The target is a CYTH domain protein.

Target sequence: MQQEFELTYLAKNLPNNFSPDIKSKEILDIYLPASSDHAKLRVRKRGDSYEITKKEPVSGTDSSHQNENTIPLIEEEFNELATLQGKRVRKIRYYYEENGVMYEIDMFQDLLRGLVLVDVEFNSNEDKAKFIPPEWVLADVTQEKFVAGGVLCGKSYADIESYLNQYNYSKIII

Starting minibinder sequence: MKRSSKELIELLDRLFSRLSEAEDEEEEERVIEEILEVIGEQPGIPSVSYEDRVRRAGPRPLSRSR

Backbone model:
Amino acid sequence: MQQEFELTYLAKNLPNNFSPDIKSKEILDIYLPASSDHAKLRVRKRGDSYEITKKEPVSGTDSSHQNENTIPLIEEEFNELATLQGKRVRKIRYYYEENGVMYEIDMFQDLLRGLVLVDVEFNSNEDKAKFIPPEWVLADVTQEKFVAGGVLCGKSYADIESYLNQYNYSKIII
Amino acid sequence: MKRSSKELIELLDRLFSRLSEAEDEEEEERVIEEILEVIGEQPGIPSVSYEDRVRRAGPRPLSRSR
């Protein structure tokens, strides 16, 4: 089991040095079961890699600190699990580095197009607490349920637009 | 193959809970192997050890969040 210390932001805009040519991976997530409003079991294809993951908050309600168990899969296992009734979400994850910090800029695709989330991972709670977000992020949404993949799966931008409007978020499309 | 989709998902969810509660590496490995056995019950899925899967997956990504 691995603990993650992570913050999630809505993007205000893409950063000045962003380019669509930087390192990126396409991610397809299938959340199980389809009947759940907040699925915790995720089967992921990332580029040519496959995995199954379950994440839960360490302190119950704090999404910034989670327990994670991830098991690598072979393609045949992913294909088997992909036949199960689940909800999907697809995104392009860009690996953007600025001032010694690695940002994962997730550009959501398909019906979620226009949504951009920014994840930052830390080695400790202390590092997380000291972090000052850059000017190109809009708002810390770490504790918002609507940004969790198990809640976003199967939804459209319109389905979450009322939450985004509370932050004055504007679509980001490139 | 004999399990319904619902039963399989519930079993996997339970096994992952056991994995999160494992107290040592030996217990973790046993639970991981059980999870993989449950997933691989379909005929025609090759038998691949956990160690070989880690090698095939390559370097761990910077973040596996959201």

Every structure and every effect on binding described here comes from computation, not experiment.

Round 1 mutates F to W at position 16 and I to M at position 39 of the starting binder, the initial reference. The pair is predicted to diminish binding sharply and is dropped. Like F16, W16 sits against the target's L41, I52, K54, N69 and I71, and it adds a hydrogen bond to the N69 backbone. However, M39 loses the target's I52, and binder L36 loses I71. The larger ring may disturb the fit, though either mutation could be responsible.

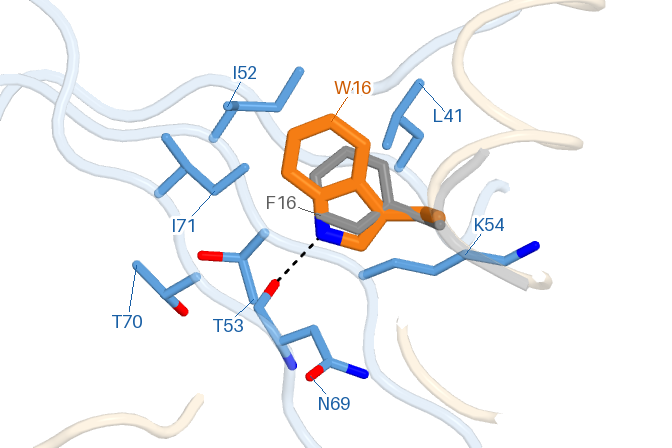
F to W at position 16, with the old side chain in gray, the new in orange, and target residues including L41, I52, N69 and I71 in blue. These views use one predicted model apiece and draw its polar contacts as dashes; the text goes by what most predictions agree on, which may be fewer bonds.

Round 2 changes P to K at position 61 and R to M at position 66, both in the binder's tail. Predicted binding is essentially unchanged, so the reference stays. As the pose shifts, K61 trades packing on the target's R46 for salt bridges to E4 and E121. M66 gives up arginine's contacts with target T8, K91, T142 and V147 and only grazes G100. Either gains offset losses or these tail contacts matter little.

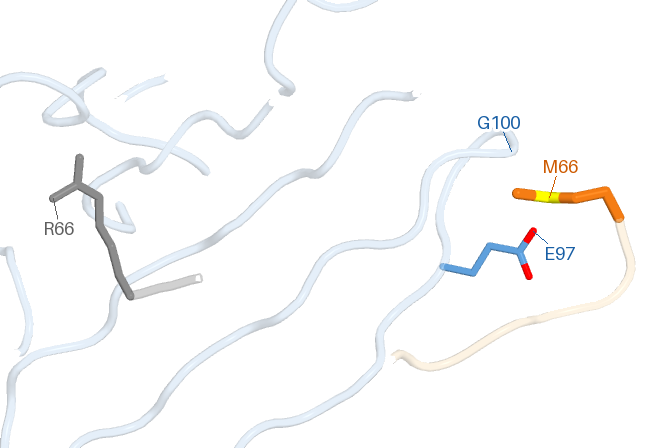
R to M at position 66 near target E97 and G100, with the old binder overlaid on the new pose.

In round 3, D to E at position 13 and L to K at position 36 are together predicted to be neutral, and neither is kept. E13 loses aspartate's salt bridge and backbone hydrogen bond to the target's K54. K36, in helix 2, still packs on target I71 while reaching the P72 backbone and the charge of E77, which may compensate.

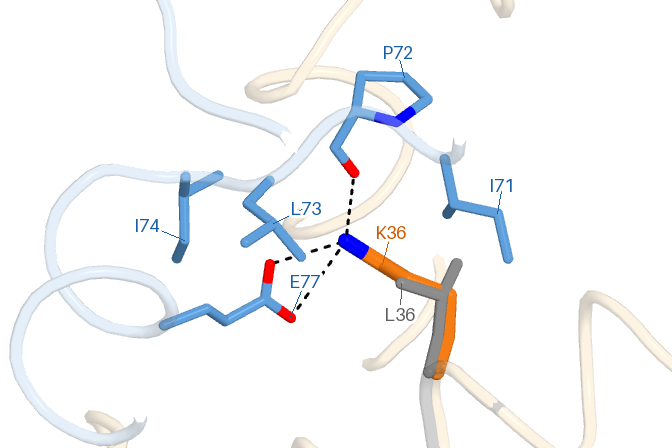
L to K at position 36, with target I71, P72 and E77.

Round 4 introduces G to A at position 40 and R to Q at position 53. Predicted binding is improved, and this design becomes the reference. Position 40 has no stable target contact before or after, but alanine may steady helix 2. In helix 3, Q53 replaces arginine's contacts with target I74 and E77 with a hydrogen bond to E76. The binder repositions, its Y50 now engaging I74 and E77 and its G44 backbone bonding to E80. The credit cannot be divided between the mutations.

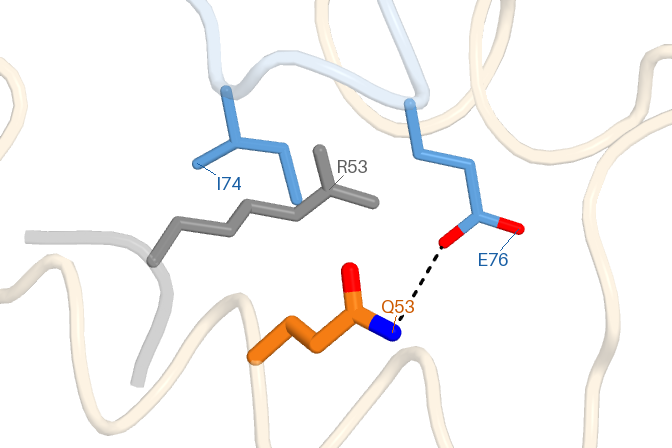
R to Q at position 53 beside target I74 and E76, with the old binder overlaid on the new pose.

Round 5 tries L to F at position 62 and R to F at position 66. The result is a poorer predicted binder and is discarded. In the reference, these tail residues rest on the target's N69 and E4, respectively. Neither ring finds a comparable seat: F62 only brushes T70, and F66 has no lasting partner. Binder Y50 also loses its hold on target I74 and E77.

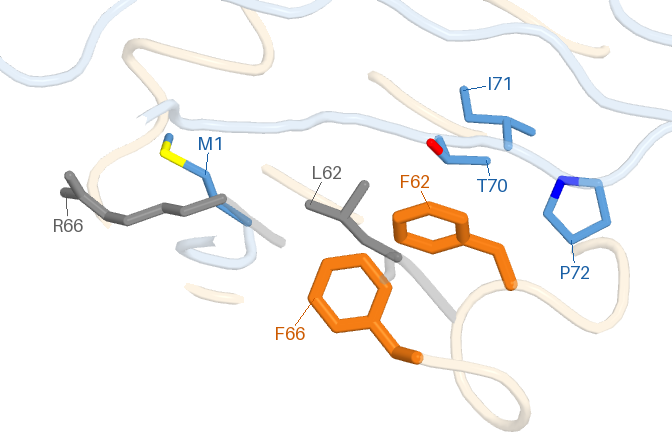
L to F at position 62 and R to F at position 66 near target M1, T70, I71 and P72, with the old binder overlaid on the new pose.

Round 6 pairs I to F at position 35 with A to K at position 57, and scores below the reference, which stands. F35 extends isoleucine's packing on the target's I71 to I52, while K57 loses alanine's faint touch on I74. Binder Y50 again lets go of I74 and E77, so the extra hydrophobic contact may come at the expense of how helix 3 sits.

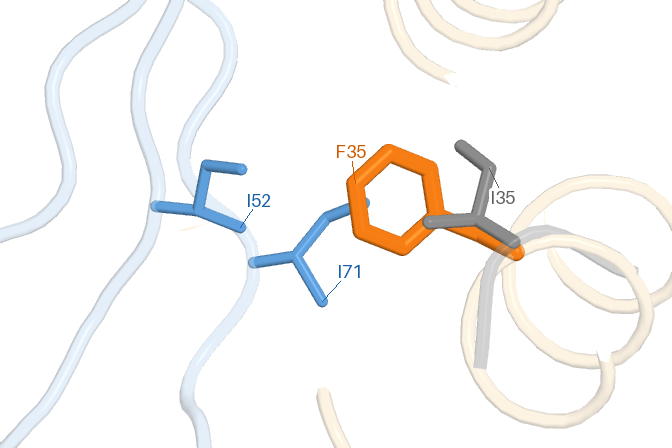
I to F at position 35, with target I52 and I71.

Round 7 combines L to S at position 19 and R to K at position 66. Predicted binding is greatly reduced, and both are rejected. S19 swaps light contact with the target's N69 and I71 for a hydrogen bond to N69. K66 moves from target E4 to a broad patch including E6, T8 and D119. The shifted pose breaks the binder's G44 and Y50 hydrogen bonds, and the new tail contacts apparently offer too little in return.

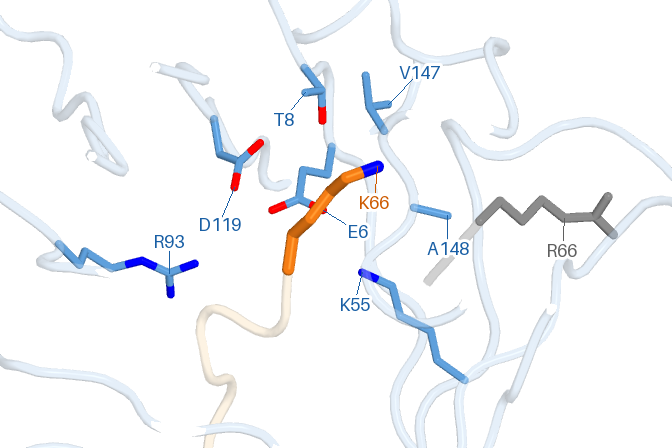
R to K at position 66 among target E6, T8, R93 and D119, with the old binder overlaid on the new pose.

In round 8, L to F at position 19 and V to H at position 54 are jointly predicted to be deleterious and are not retained. F19 packs more fully than leucine on the target's N69 and I71, but H54 loses valine's slight contact with I74 and E77. The pose moves, and binder Y50, Q53 and R60 each lose a hydrogen bond to the target, which may outweigh the local gain.

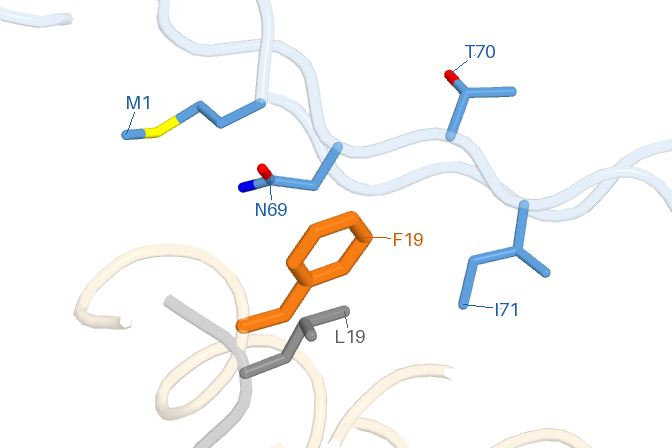
L to F at position 19, with target N69 and I71.

Round 9 mutates F to R at position 16 and L to F at position 62. This variant scores far below the reference and is set aside. No reliable bound arrangement emerges, so new contacts cannot be read. F62 still allowed a pose in round 5, which casts suspicion on R16: it would put a charge where a ring lay against the target's L41, I52 and I71, beside the positive K54.

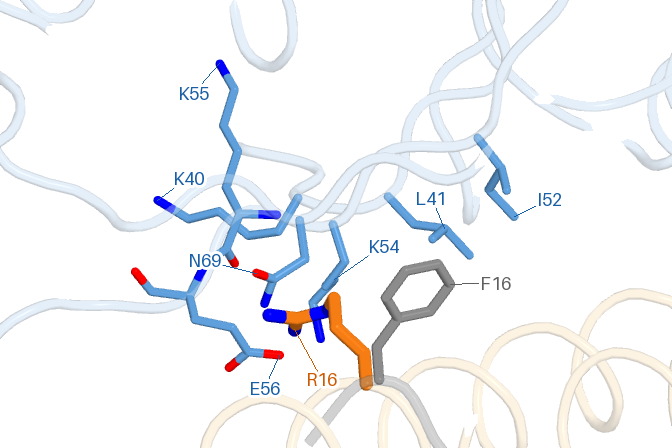
F to R at position 16 near target L41, I52 and K54, with the variant overlaid on the reference pose.

Round 10 brings I to R at position 39 and S to K at position 63. They are predicted to diminish binding severely, leaving the reference in place. Again the binder's placement is uncertain. I39 had packed on the target's E77 and L81, and the S63 backbone had bonded to T70. A long, charged side chain plausibly fits poorly against L81, though K63 may share the blame.

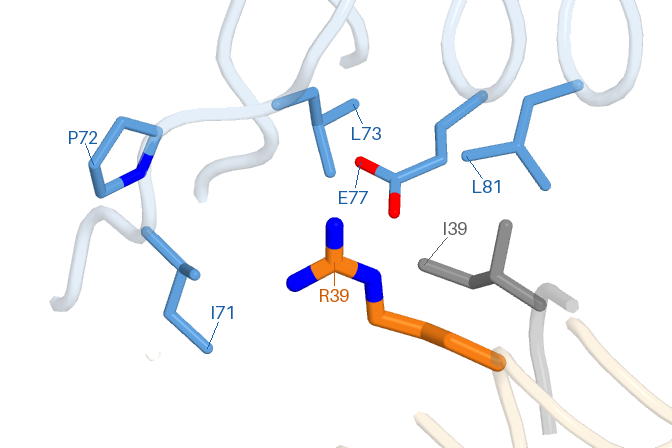
I to R at position 39 near target L73, E77 and L81, with the variant overlaid on the reference pose.

Round 11, with L to F at position 8 and P to Y at position 46, gives a much poorer predicted binder that is not kept. F8 in helix 1 adds the target's L81 to leucine's contact with L84. Y46 loses proline's packing on target E76, and nearby binder G44 loses its bond to E80. Proline's rigidity may help shape this loop.

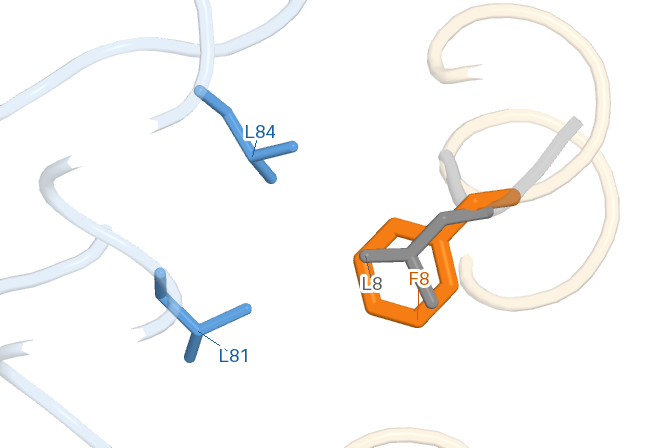
L to F at position 8, with target L81 and L84.

Round 12 changes L to A at position 8 and I to M at position 35. Predicted binding is reduced, and the reference holds. A8 appears too short to reach the target's L84, although binder I9 picks up that contact. M35 keeps isoleucine's partner, target I71. Farther away, binder G44 and I45 lose contacts with E80 and E77, respectively, so the cost need not be local.

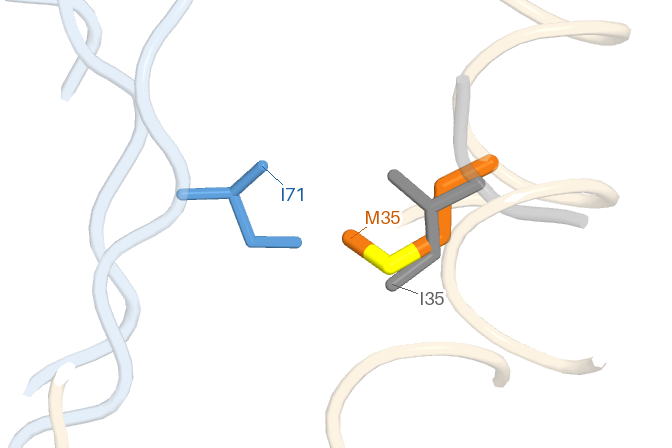
I to M at position 35, with target I71.

In round 13, D to S at position 13 and I to R at position 35 are predicted to be strongly deleterious and are dropped. S13 cannot keep the salt bridge to the target's K54. R35 retains I71 and gains links to target P72 and E77, but the pose shifts and binder I39 leaves L81. Round 3 tolerated losing the same salt bridge, so that loss alone may not explain the result.

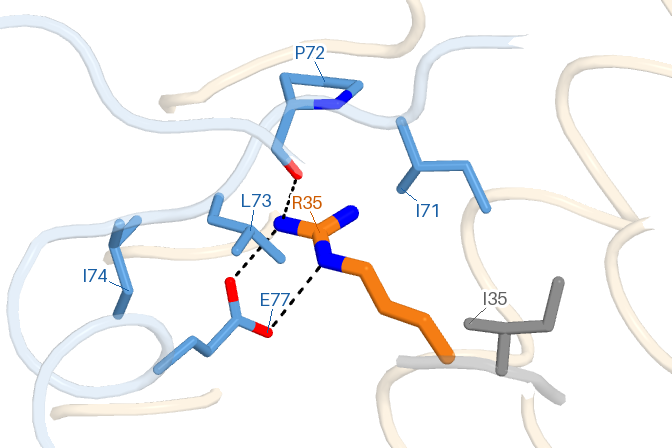
I to R at position 35, with target I71, P72 and E77.

Round 14 tests D to L at position 13 and P to G at position 46. The design scores far below the reference and goes no further. There is no dependable pose to inspect. Leucine cannot pair with the charge of target K54 as aspartate did, and glycine may loosen the loop where proline met target E76.

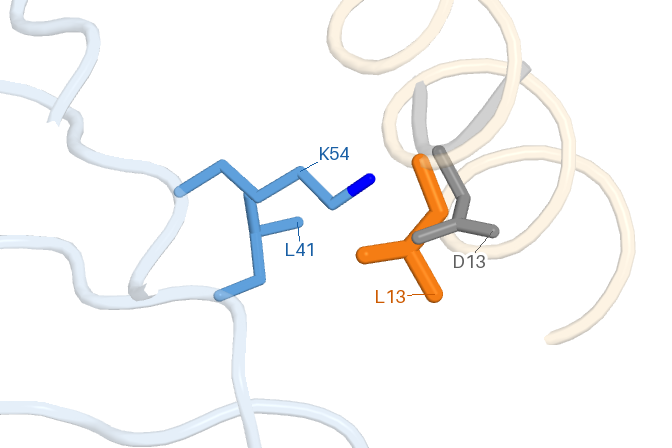
D to L at position 13, with target L41 and K54.

Round 15 makes P to A at position 43 and S to R at position 63. The pair is predicted to boost binding and forms the new reference. A43 packs on the target's E80, which proline only skimmed, and may suit the end of helix 2 better. R63 loses serine's backbone bond to target T70 and has no steady partner. In the shifted pose, binder I39 gains I52 and L73, and binder K2 forms a salt bridge to E80. These gains may outweigh the loss of the G44 bond and of Y50's packing on I74, but neither mutation is tested alone.

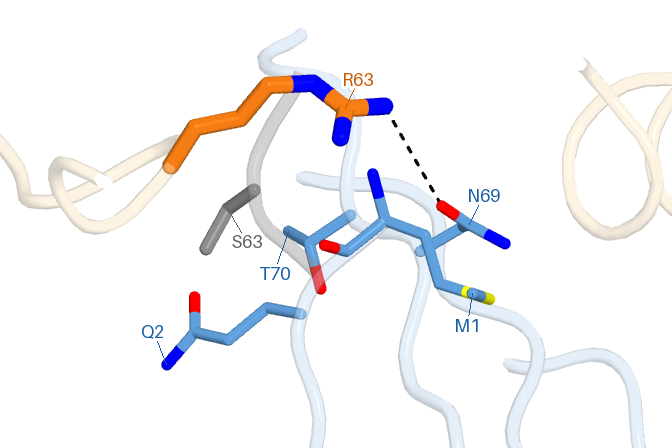
S to R at position 63, with target M1, Q2, N69 and T70.

Round 16 mutates I to L at position 9 and I to K at position 35. Predicted binding is greatly reduced, so neither is adopted. L9 keeps the target's L32 and P33 and adds L84. K35 still lies on target I71, while binder I39 loses I52. As in round 13, a charge beside this hydrophobic surface is a plausible liability.

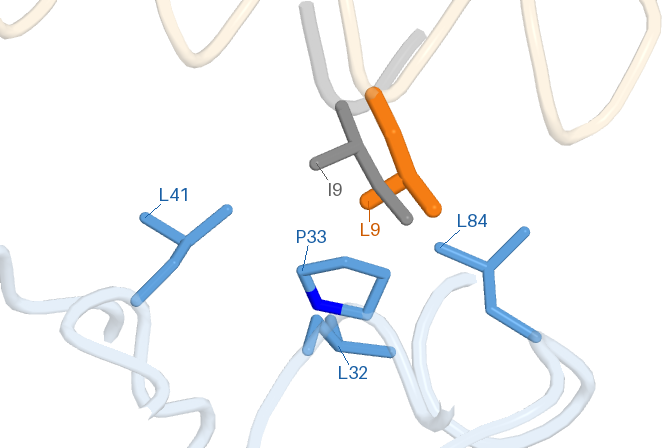
I to L at position 9, with target L32, P33, L41 and L84.

The best design is the one from round 15, a better predicted binder than the start, with a confidently modelled interface. It carries G to A at position 40, P to A at position 43, R to Q at position 53 and S to R at position 63.

Final sequence: MKRSSKELIELLDRLFSRLSEAEDEEEEERVIEEILEVIAEQAGIPSVSYEDQVRRAGPRPLRRSR

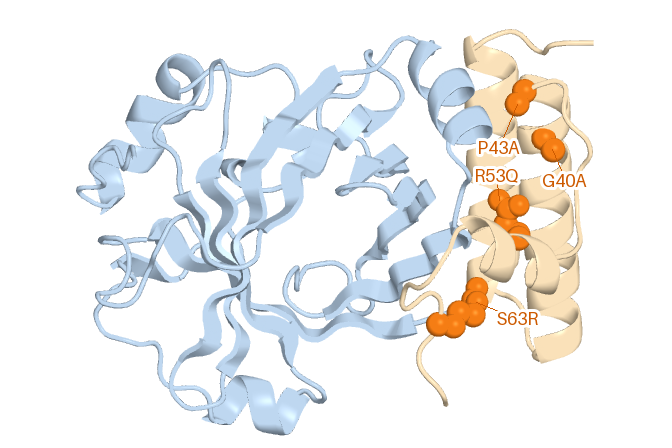
The whole final complex, with the target pale blue, the binder pale orange, and side chains that differ from the start as orange spheres.

For this target, the predictions favor a hydrophobic face of well-matched size. Binder F16 lies against target L41, I52 and I71; binder I32, I35 and L36 cover I71; and binder I39 meets I52, L73 and L81. The binder's L8 and I9 extend that face to target L84, L32 and P33. Around it, the models favor an acidic residue at position 13 facing target K54, proline at 46, alanines at 40 and 43, and polar partners for the target's acidic helix, with binder K2 at E80 and Q53 and R56 at E77.

Since mutations come in pairs, individual preferences remain inferences. The predictions argue against positive charge at binder positions 16, 35 and 39, larger rings at 8, 16, 19 and 35, and chasing tail contacts, which change readily from pose to pose.